The target is a bacterial DUF1810 domain-containing protein, and the binder is a minibinder of 90 residues.

Target sequence: MTSEDPHNLQRFLDAQNKKYVSALRELHNGKKLSHWIWYIFPQVAGLGHSSIAQEYAISSKEEASAYLSHEVLGSRLHECASALLPHKDKRVEDIMGFPDDLKLKSSMTLFARFC

Starting binder: SDEVFERVWEWTGGERGQQEVKRYNRRETLRKLKREGITDRESIARVLMKAFDLSRERAREIAEEIVELIRENGSVSEDDFLEVMRRELD

The predicted pose of the binder on its target:
Amino acid sequence: MTSEDPHNLQRFLDAQNKKYVSALRELHNGKKLSHWIWYIFPQVAGLGHSSIAQEYAISSKEEASAYLSHEVLGSRLHECASALLPHKDKRVEDIMGFPDDLKLKSSMTLFARFC
Amino acid sequence: SDEVFERVWEWTGGERGQQEVKRYNRRETLRKLKREGITDRESIARVLMKAFDLSRERAREIAEEIVELIRENGSVSEDDFLEVMRRELD
């Protein structure tokens, strides 16, 4: 029997519930100030080794596609990525900080190249 | 695919800077250590904790291997660093 949420994408909605607005504001302002990288810009499994990194890791191409197709999560990922484009004249590290510059690259590699 | 994701991906370095995300992240971590002159175990461990989401204990174990390479060779090469990370994280 197939569940309505076979990848448990709800975990991302739950994590974003109180953080999304502030995360988006930080991106628009061009400086990441708080801790939200794992569930705002998800990356493929195997890159992070902590419990939070593993909880929000994307485990398959099917999950990544479902994330993008999700009406809320897909729109939010697009909106967050769009908020970064005006800042492209600066270095990624100057906006995201280390190591979140690497995590952003990992996330965009997943969603731009493997979906 | 979404053009916005492609544009951000290109800004982060795209294919020119990386063929595999895992190896790219490890290379950039070493570059940060060298750029900032970080050679002591605790500082290396803190960088590894953040970059790879490691526990303090695990990061210290790996950092000690890197410190040993620095002691033996004066620095740590990219090849040696990547081999340590492959052995320890893969």
């Amino acid at each position: 029997m197939t569940s309505e949420d076979p990848h448990n994408l709800q975990r991302f909605l739950d994590a974003q519930n109180k953080k999304y607005v502030s995360a988006l504001r930080e991106l628009h302002n061009g400086k990441k100030l708080s801790h939200w990288i794992w569930y705002i810009f998800p990356q493929v499994a195997g890159l992070g080794h902590s419990s939070i990194a593993q909880e929000y890791a994307i485990s398959s191409k099917e999950e990544a596609s479902a994330y993008l197709s999700h009406e809320v999560l897909g729109s939010r990922l697009h909106e967050c990525a769009s908020a970064l484009l005006p800042h492209k004249d600066k270095r990624v590290e100057d906006i995201m900080g280390f190591p979140d510059d690497l995590k952003l690259k990992s996330s965009m590699t997943l969603f731009a190249r493997f979906c | 695919s979404d053009e916005v994701f492609e544009r951000v991906w290109e800004w982060t370095g795209g294919e020119r800077g990386q063929q595999e995300v895992k190896r790219y992240n490890r290379r950039e971590t070493l570059r940060k250590l060298k750029r900032e002159g970080i050679t002591d175990r605790e500082s290396i461990a803190r960088v590894l904790m953040k970059a790879f989401d490691l526990s303090r204990e695990r990061a210290r174990e790996i950092a000690e291997e890197i410190v040993e390479l620095i002691r033996e060779n004066g620095s740590v090469s990219e090849d040696d660093f990547l081999e340590v990370m492959r052995r320890e994280l893969d």

Every structure here is a computed model, and every effect I report rests on how a structure prediction model scored the interface, not on a measurement.

The first mutant carried G14Q, in the loop after the binder's helix 1. The predicted effect of G14Q on binding, judged against the starting design, was a reduction, so the start remained the current lead. G14 sat at the margin of the interface, only just reaching the target's K105, and Q14 did no more. The contacts don't explain the loss. One inference is that glycine, with no side chain, allowed a loop shape that glutamine did not.

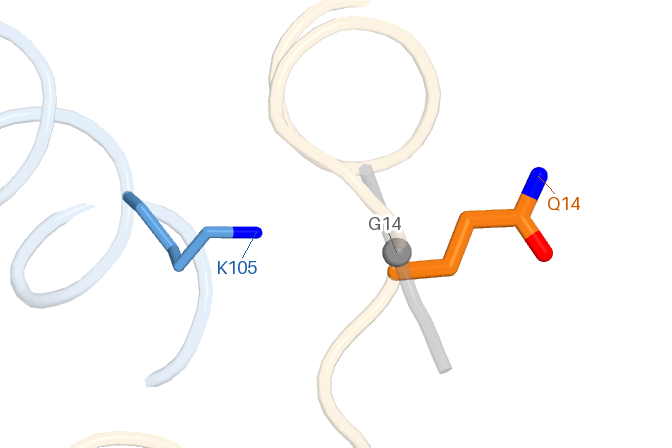
G14Q in close-up beside target residue K105, with the old side chain in gray, the new one in orange and the target in blue. The close-ups each come from a single predicted structure, whose polar contacts are dashed; some don't hold up in repeat predictions, and the text doesn't count them.

Next came V21L/V47I, one substitution in binder helix 2 and one in helix 3. In this model, the pair appeared to leave the binder no better or worse at binding the target, and it was not carried forward. V21 lay against the target's L47, S106 and T109, and L21 kept all three. V47 rested on the target's F98, and so did I47. Exchanging one greasy, branched side chain for a slightly larger one probably changed too little to matter. Elsewhere, the binder's K32 picked up a salt bridge with the target's E93.

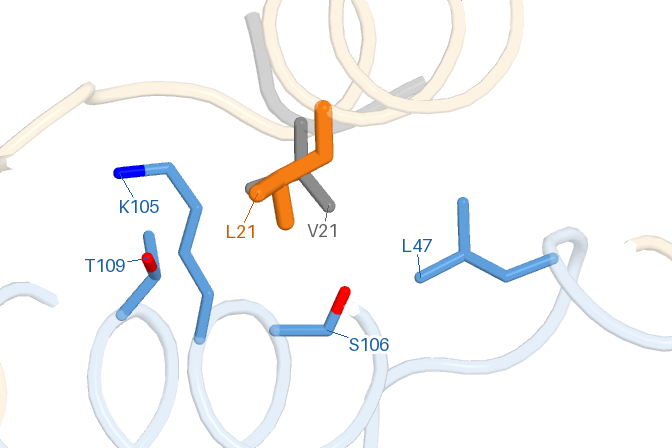
V21L in close-up, with target residues L47, K105, S106 and T109.

The following mutant was W11R, in helix 1. The substitution seemed to enhance affinity, as predicted, and it became the current lead. W11 had packed on the target's L84, K88, V92 and I95, with its side chain also hydrogen-bonded to the backbone of K88 and K90. R11 gave up that packing and hydrogen-bonded to the backbone of H87 and K90. My inference is that a polar, charged side chain suited this stretch of exposed target backbone better than a bulky aromatic. The change also had a cost, since the binder's R35 lost its salt bridge with the target's E93.

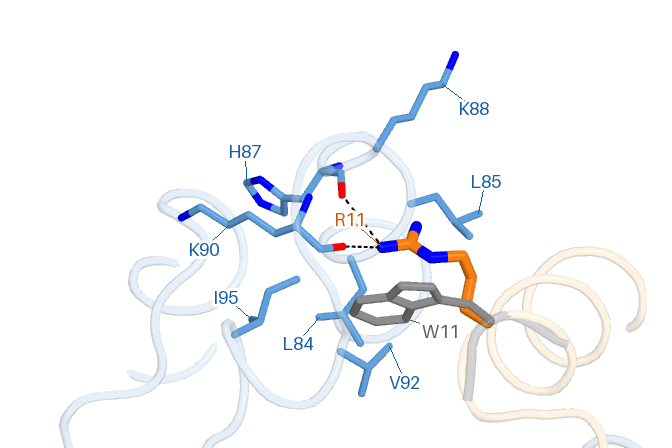
W11R in close-up, with target residues L84, L85, H87, K88, K90, V92 and I95.

Then four substitutions arrived together: F5L/G17T/K32M/K50W. As a variant of the current lead, this mutant was predicted to be a weaker binder of the target, and W11R alone stayed in the lead. F5, in helix 1, had filled a pocket formed by the target's L68, L77, H78, A81, M108, F111 and A112, while L5 touched only L77 and M108. The other three changed little: T17 stayed marginal near T109 and F114, M32 still met F98, and W50 still met P99 and kept its backbone hydrogen bond to K103. The smaller, non-aromatic side chain at position 5 may have been the problem, but the group can't prove it.

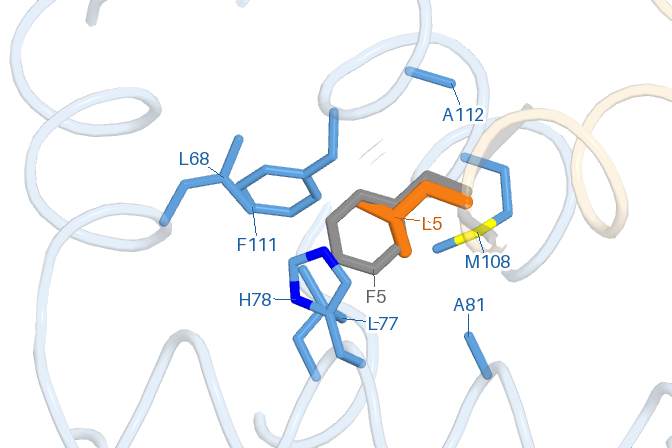
F5L in close-up, with target residues L68, L77, H78, A81, M108, F111 and A112.

The same position was then changed on its own, as F5Y. Its predicted effect on binding, judged against the current lead, was a reduction, and F5 was retained. Y5 kept every packing contact F5 had made in that pocket, and its side chain added a hydrogen bond to the backbone of the target's H78. Nearby, the binder's W9 gained a hydrogen bond to T109, while V21 lost its contact with K105. On paper that looks like a fair trade, so the contacts do not explain the result.

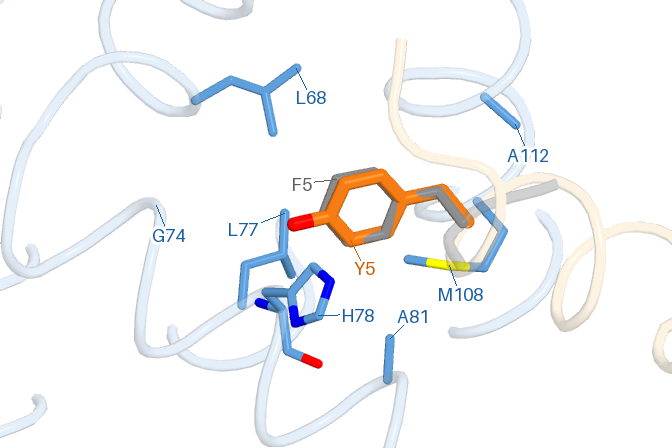
F5Y in close-up, with target residues L68, G74, L77, H78, A81, M108 and A112.

T12L came next, near the end of helix 1. In this model, the substitution appeared to leave the binder much worse at binding the target, and T12 stayed. Yet L12 held the same ground as T12, packing on the target's V92, L104 and K105 and keeping the backbone hydrogen bond to K105. What changed was next door: the binder's Q18 lost T109 and F114, and V21 lost K105. Those losses may have contributed, but nothing at position 12 itself accounts for so large a drop.

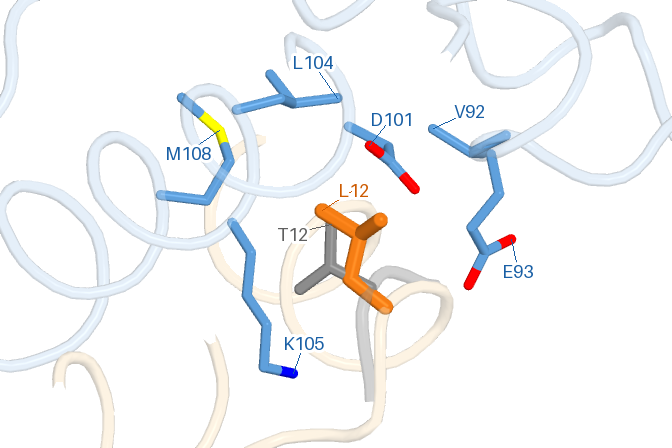
T12L in close-up, with target residues V92, E93, D101, L104, K105 and M108.

The next mutant paired E6A in helix 1 with L54F in the loop after helix 3. Together they seemed to diminish affinity severely, by the model's estimate, and neither was kept. E6 had formed a salt bridge with the target's R113, and L54 had packed on H49. The model could not place the mutant's interface with confidence, so there are no new contacts to compare. Alanine cannot pair with R113, which may have hurt, but the swap at L54 could equally be responsible.

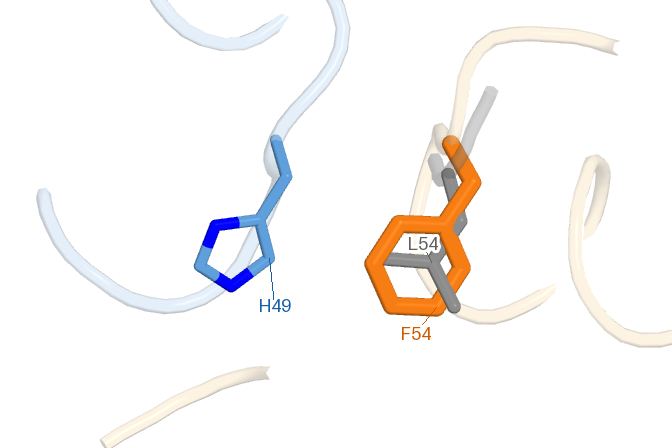
L54F in close-up, with target residue H49.

E15S/V21Y followed, one in the loop after helix 1 and one in helix 2. As a variant of the current lead, it was predicted to be a far weaker binder of the target, and both original residues stayed. E15 had packed on the target's K105 and formed a salt bridge with it, and V21 had packed on K105, S106 and T109. Again the model offered no trustworthy placement for the new residues. A large tyrosine may not have fitted where a compact valine had been, though the pair can't be separated.

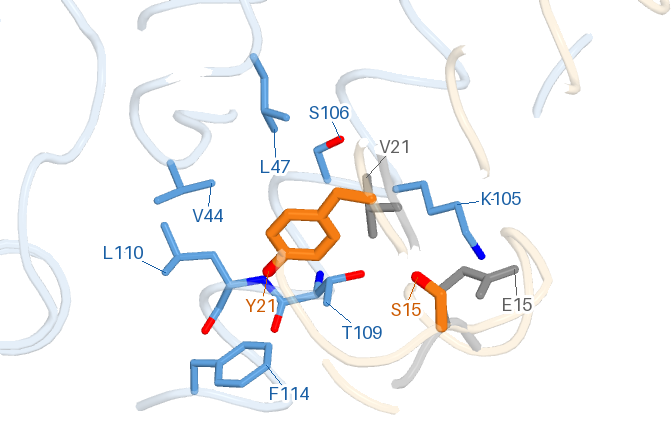
V21Y and E15S in close-up, with target residues V44, L47, K105, S106, T109, L110 and F114.

D53A was a single substitution in the loop after helix 3. Its predicted effect on binding, judged against the current lead, was a large reduction, and D53 stayed. D53 had been busy: a salt bridge with the target's K103, a hydrogen bond to W38, packing on G48, H49, S50 and A53, and backbone-to-backbone hydrogen bonds with H49 and S50. A53 kept only packing on W38 and S50 and the backbone bond with S50. The likely reason is simple, as alanine has no charge to offer K103 and no polar group to offer W38.

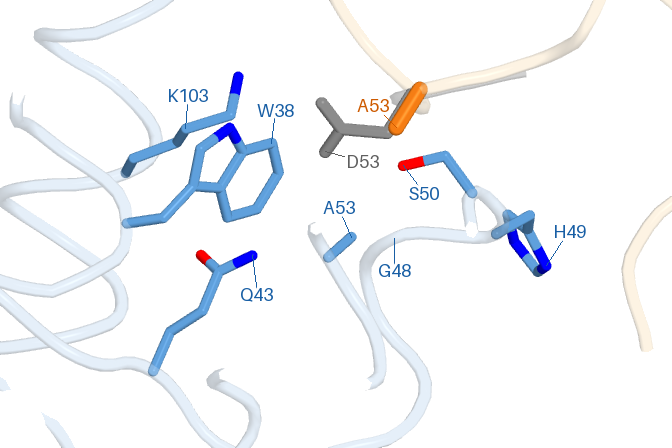
D53A in close-up, with target residues W38, Q43, G48, H49, S50, A53 and K103.

The next mutant combined F5Y/T12L/E15V/Q18K, all in or near helix 1 and the start of helix 2. In this model, the four appeared to leave the binder better at binding the target, and all four entered the current lead. Y5 and L12 made the same contacts they had made alone, including Y5's bond to the backbone of H78. V15 gave up the salt bridge with K105 but packed on K105 and T109. K18 let go of T109 and F114, kept V44, and hydrogen-bonded to the backbone of A45. R11 also gained bonds to the backbone of L84 and L85. Two of these substitutions had looked harmful singly, so the benefit may lie in the other two or in the combination; K18's new polar contact is one plausible contributor.

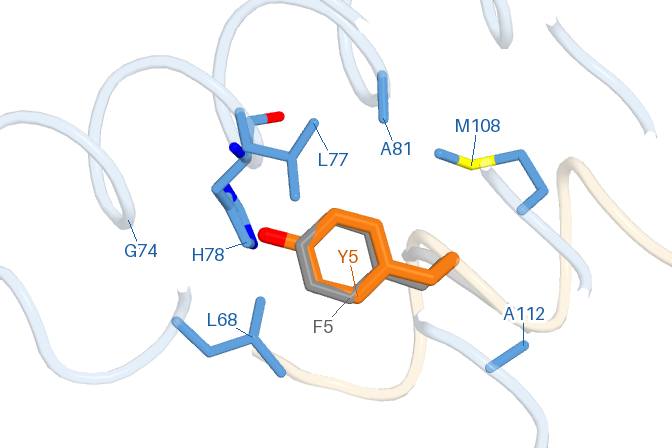
F5Y in close-up, with target residues L68, G74, L77, H78, A81, M108 and A112.

R7I/V15A/Y24G/N25Y was tried on that new lead. The group seemed to diminish affinity, according to the prediction, and none of it was kept. I7 still packed on the target's L85, as R7 had. A15 lost K105 and only grazed T109 and R113. G24 had no steady contact where Y24 had packed on L102 and K105, while Y25 held L102 and added K103. Shrinking positions 15 and 24 probably left the target's K105 less well covered, though the four changes came as a set.

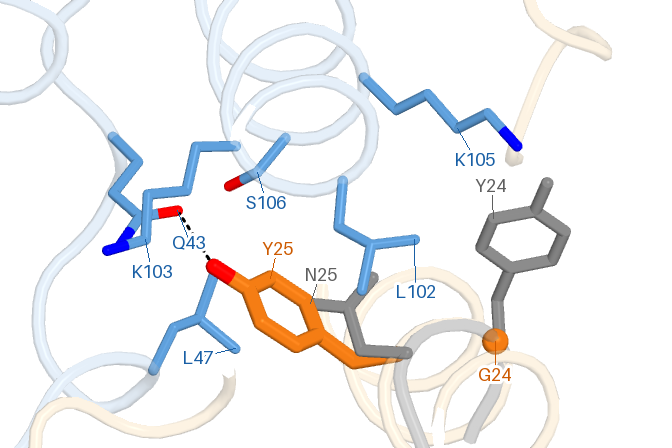
N25Y and Y24G in close-up, with target residues Q43, L47, L102, K103, K105 and S106.

Another set of four came next: V8Y/W9Y/R11I/K18Y. As a variant of the current lead, it was predicted to be a much weaker binder of the target, and the lead was unchanged. Y8 lost A81 but hydrogen-bonded to the backbone of L84 and L85. Y9 kept only T109, where W9 had also covered M108, A112 and R113. I11 packed on K88 and lost all of R11's hydrogen bonds to the target backbone, and Y18 lost K18's bond to A45. Isoleucine's side chain cannot hydrogen-bond at all, which probably mattered, but the blame can't be divided.

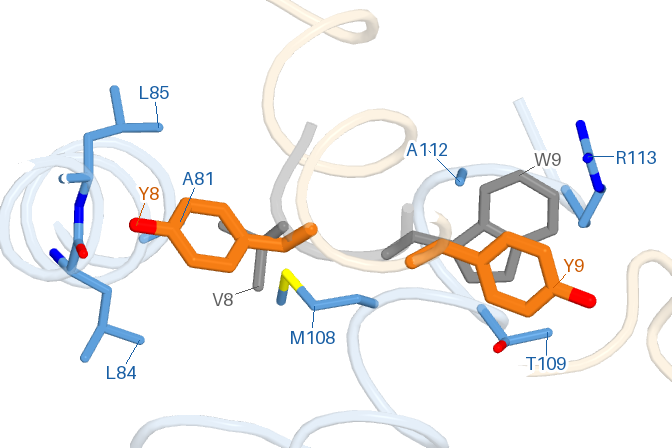
V8Y and W9Y in close-up, with target residues A81, L84, L85, M108, T109, A112 and R113.

A51I, in helix 3, was tested alone. Its predicted effect on binding, judged against the current lead, was a reduction, and A51 stayed. A51 had touched the target's F98. I51 touched F98 and L102 and gained a backbone hydrogen bond to K103, yet the binder's V47 lost its own hold on F98. The bulkier side chain may have crowded its neighbor away.

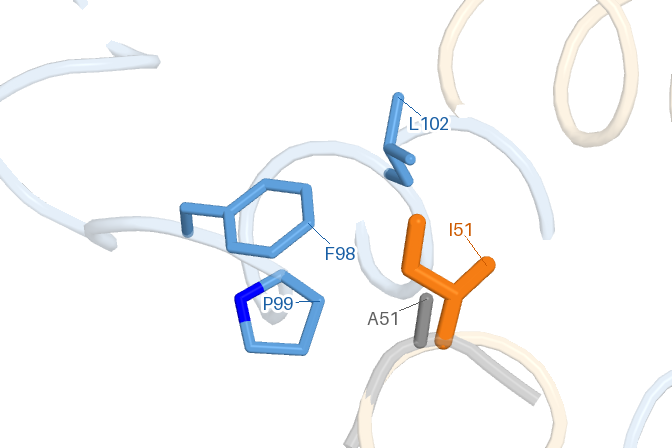
A51I in close-up, with target residues F98, P99 and L102.

K18S/Y24W put two substitutions in helix 2. In this model, they appeared to leave the binder far worse at binding the target, and neither was adopted. K18 had packed on V44 and hydrogen-bonded to the backbone of A45; Y24 had packed on L102 and K105. The mutant's contacts could not be modelled reliably. Serine is much shorter than lysine and may not have reached A45, but W24 could also be at fault.

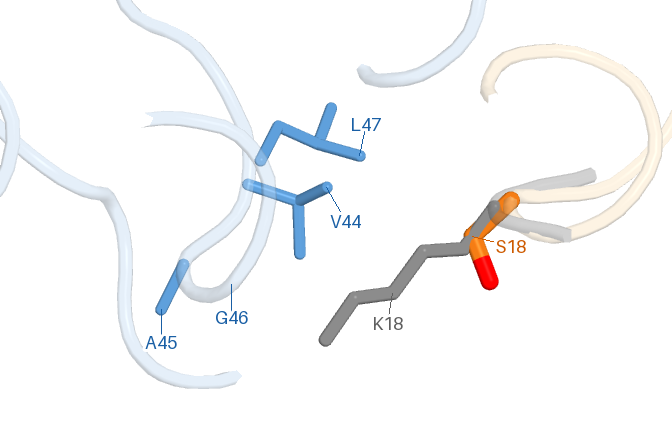
K18S in close-up, with target residues V44, A45, G46 and L47.

V4P/K32F joined the start of helix 1 with helix 2. The pair seemed to enhance affinity, again as a prediction, and both substitutions entered the current lead. P4 kept the target's H78, A81 and S82 but lost L85. F32 packed on F98, as K32 had. Y5 let go of L77 and H78, while E6 gained A112 and V8 gained L84. An aromatic ring is a more natural partner for F98 than a charged lysine, which may explain part of the gain, though P4's share is unknown.

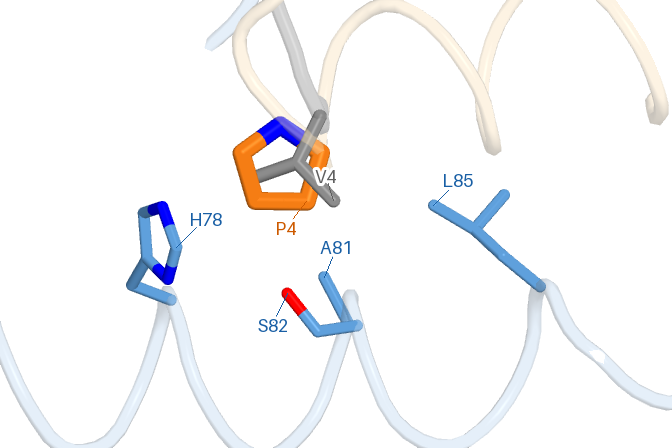
V4P in close-up, with target residues H78, A81, S82 and L85.

E6V followed, in helix 1. As a variant of the current lead, it was predicted to be an equally effective binder of the target, and E6 was retained. By this stage E6 no longer showed its salt bridge with R113 and simply packed on A112, as V6 did. With no charge pairing left to lose, the swap plausibly cost nothing.

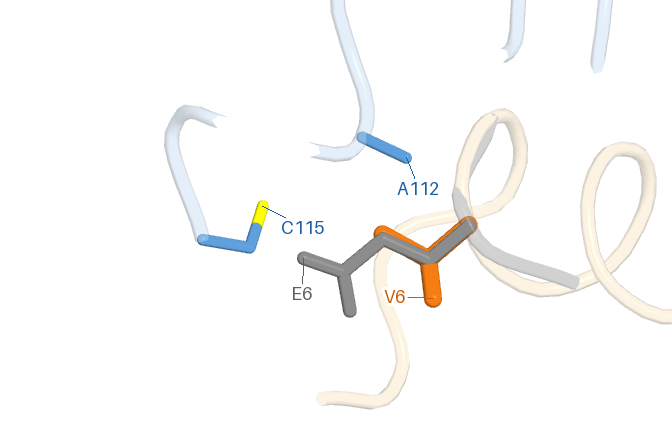
E6V in close-up, with target residues A112 and C115.

The last mutant was Y5F/E6Q/L12I/L89A. Its predicted effect on binding, judged against the current lead, was a large reduction, and none of it was kept. F5 actually regained L77, H78 and A81. Q6 made only a fleeting contact with A112, and I12 exchanged E93 for M108. A89, in helix 5, lost the target's H49, which L89 had packed on. Alanine was probably too small to reach it, but four changes at once leave the cause open.

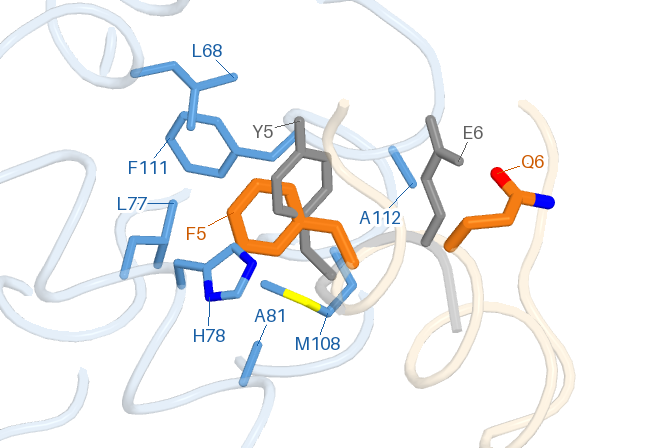
Y5F and E6Q in close-up, with target residues L68, L77, H78, A81, M108, F111 and A112.

So the best design overall was the V4P/K32F mutant, which also carried W11R and F5Y/T12L/E15V/Q18K. It was predicted to bind far better than the start.

Final binder: SDEPYERVWERLGGVRGKQEVKRYNRRETLRFLKREGITDRESIARVLMKAFDLSRERAREIAEEIVELIRENGSVSEDDFLEVMRRELD

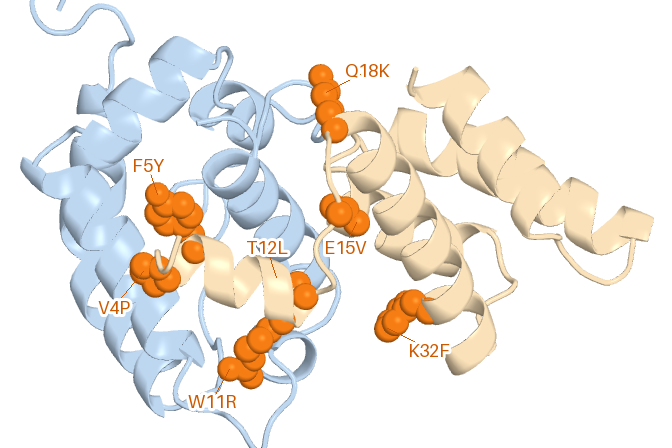
The whole final complex, with the target in pale blue, the binder in pale orange and the side chains that differ from the start as orange spheres.

What does this target want, then, as far as the predictions go? They favor a greasy helix 1 against the target's H78, A81, L85, M108 and A112, with V8 and W9 left large and nonpolar. Position 5 favors an aromatic, but the choice between phenylalanine and tyrosine depended on the background. Position 12 is just as unsettled: leucine hurt alone and was carried only in company. At position 11 the predictions favor arginine, whose side chain can hydrogen-bond to the target's exposed backbone around L85, H87 and K90.

The clearest single requirement is D53, which needs its negative charge for K103 and its polar contact with W38. In helix 2, lysine at 18 looks useful beside A45, a modest aliphatic suits 21, and Y24 is best left alone. Around F98, the predictions favor an aromatic at 32, an aliphatic at 47 and a small residue at 51. L54 and L89 both meet H49 and are worth keeping, though each was tested only in a group. G14 is best left as glycine, while position 6 tolerated glutamate or valine in the final background.

What to avoid is losing D53's charge, putting a side chain that cannot hydrogen-bond at 11, or adding bulk at 51. And an extra contact in the model is no guarantee of a better prediction: F5Y and A51I each gained one and still fell behind.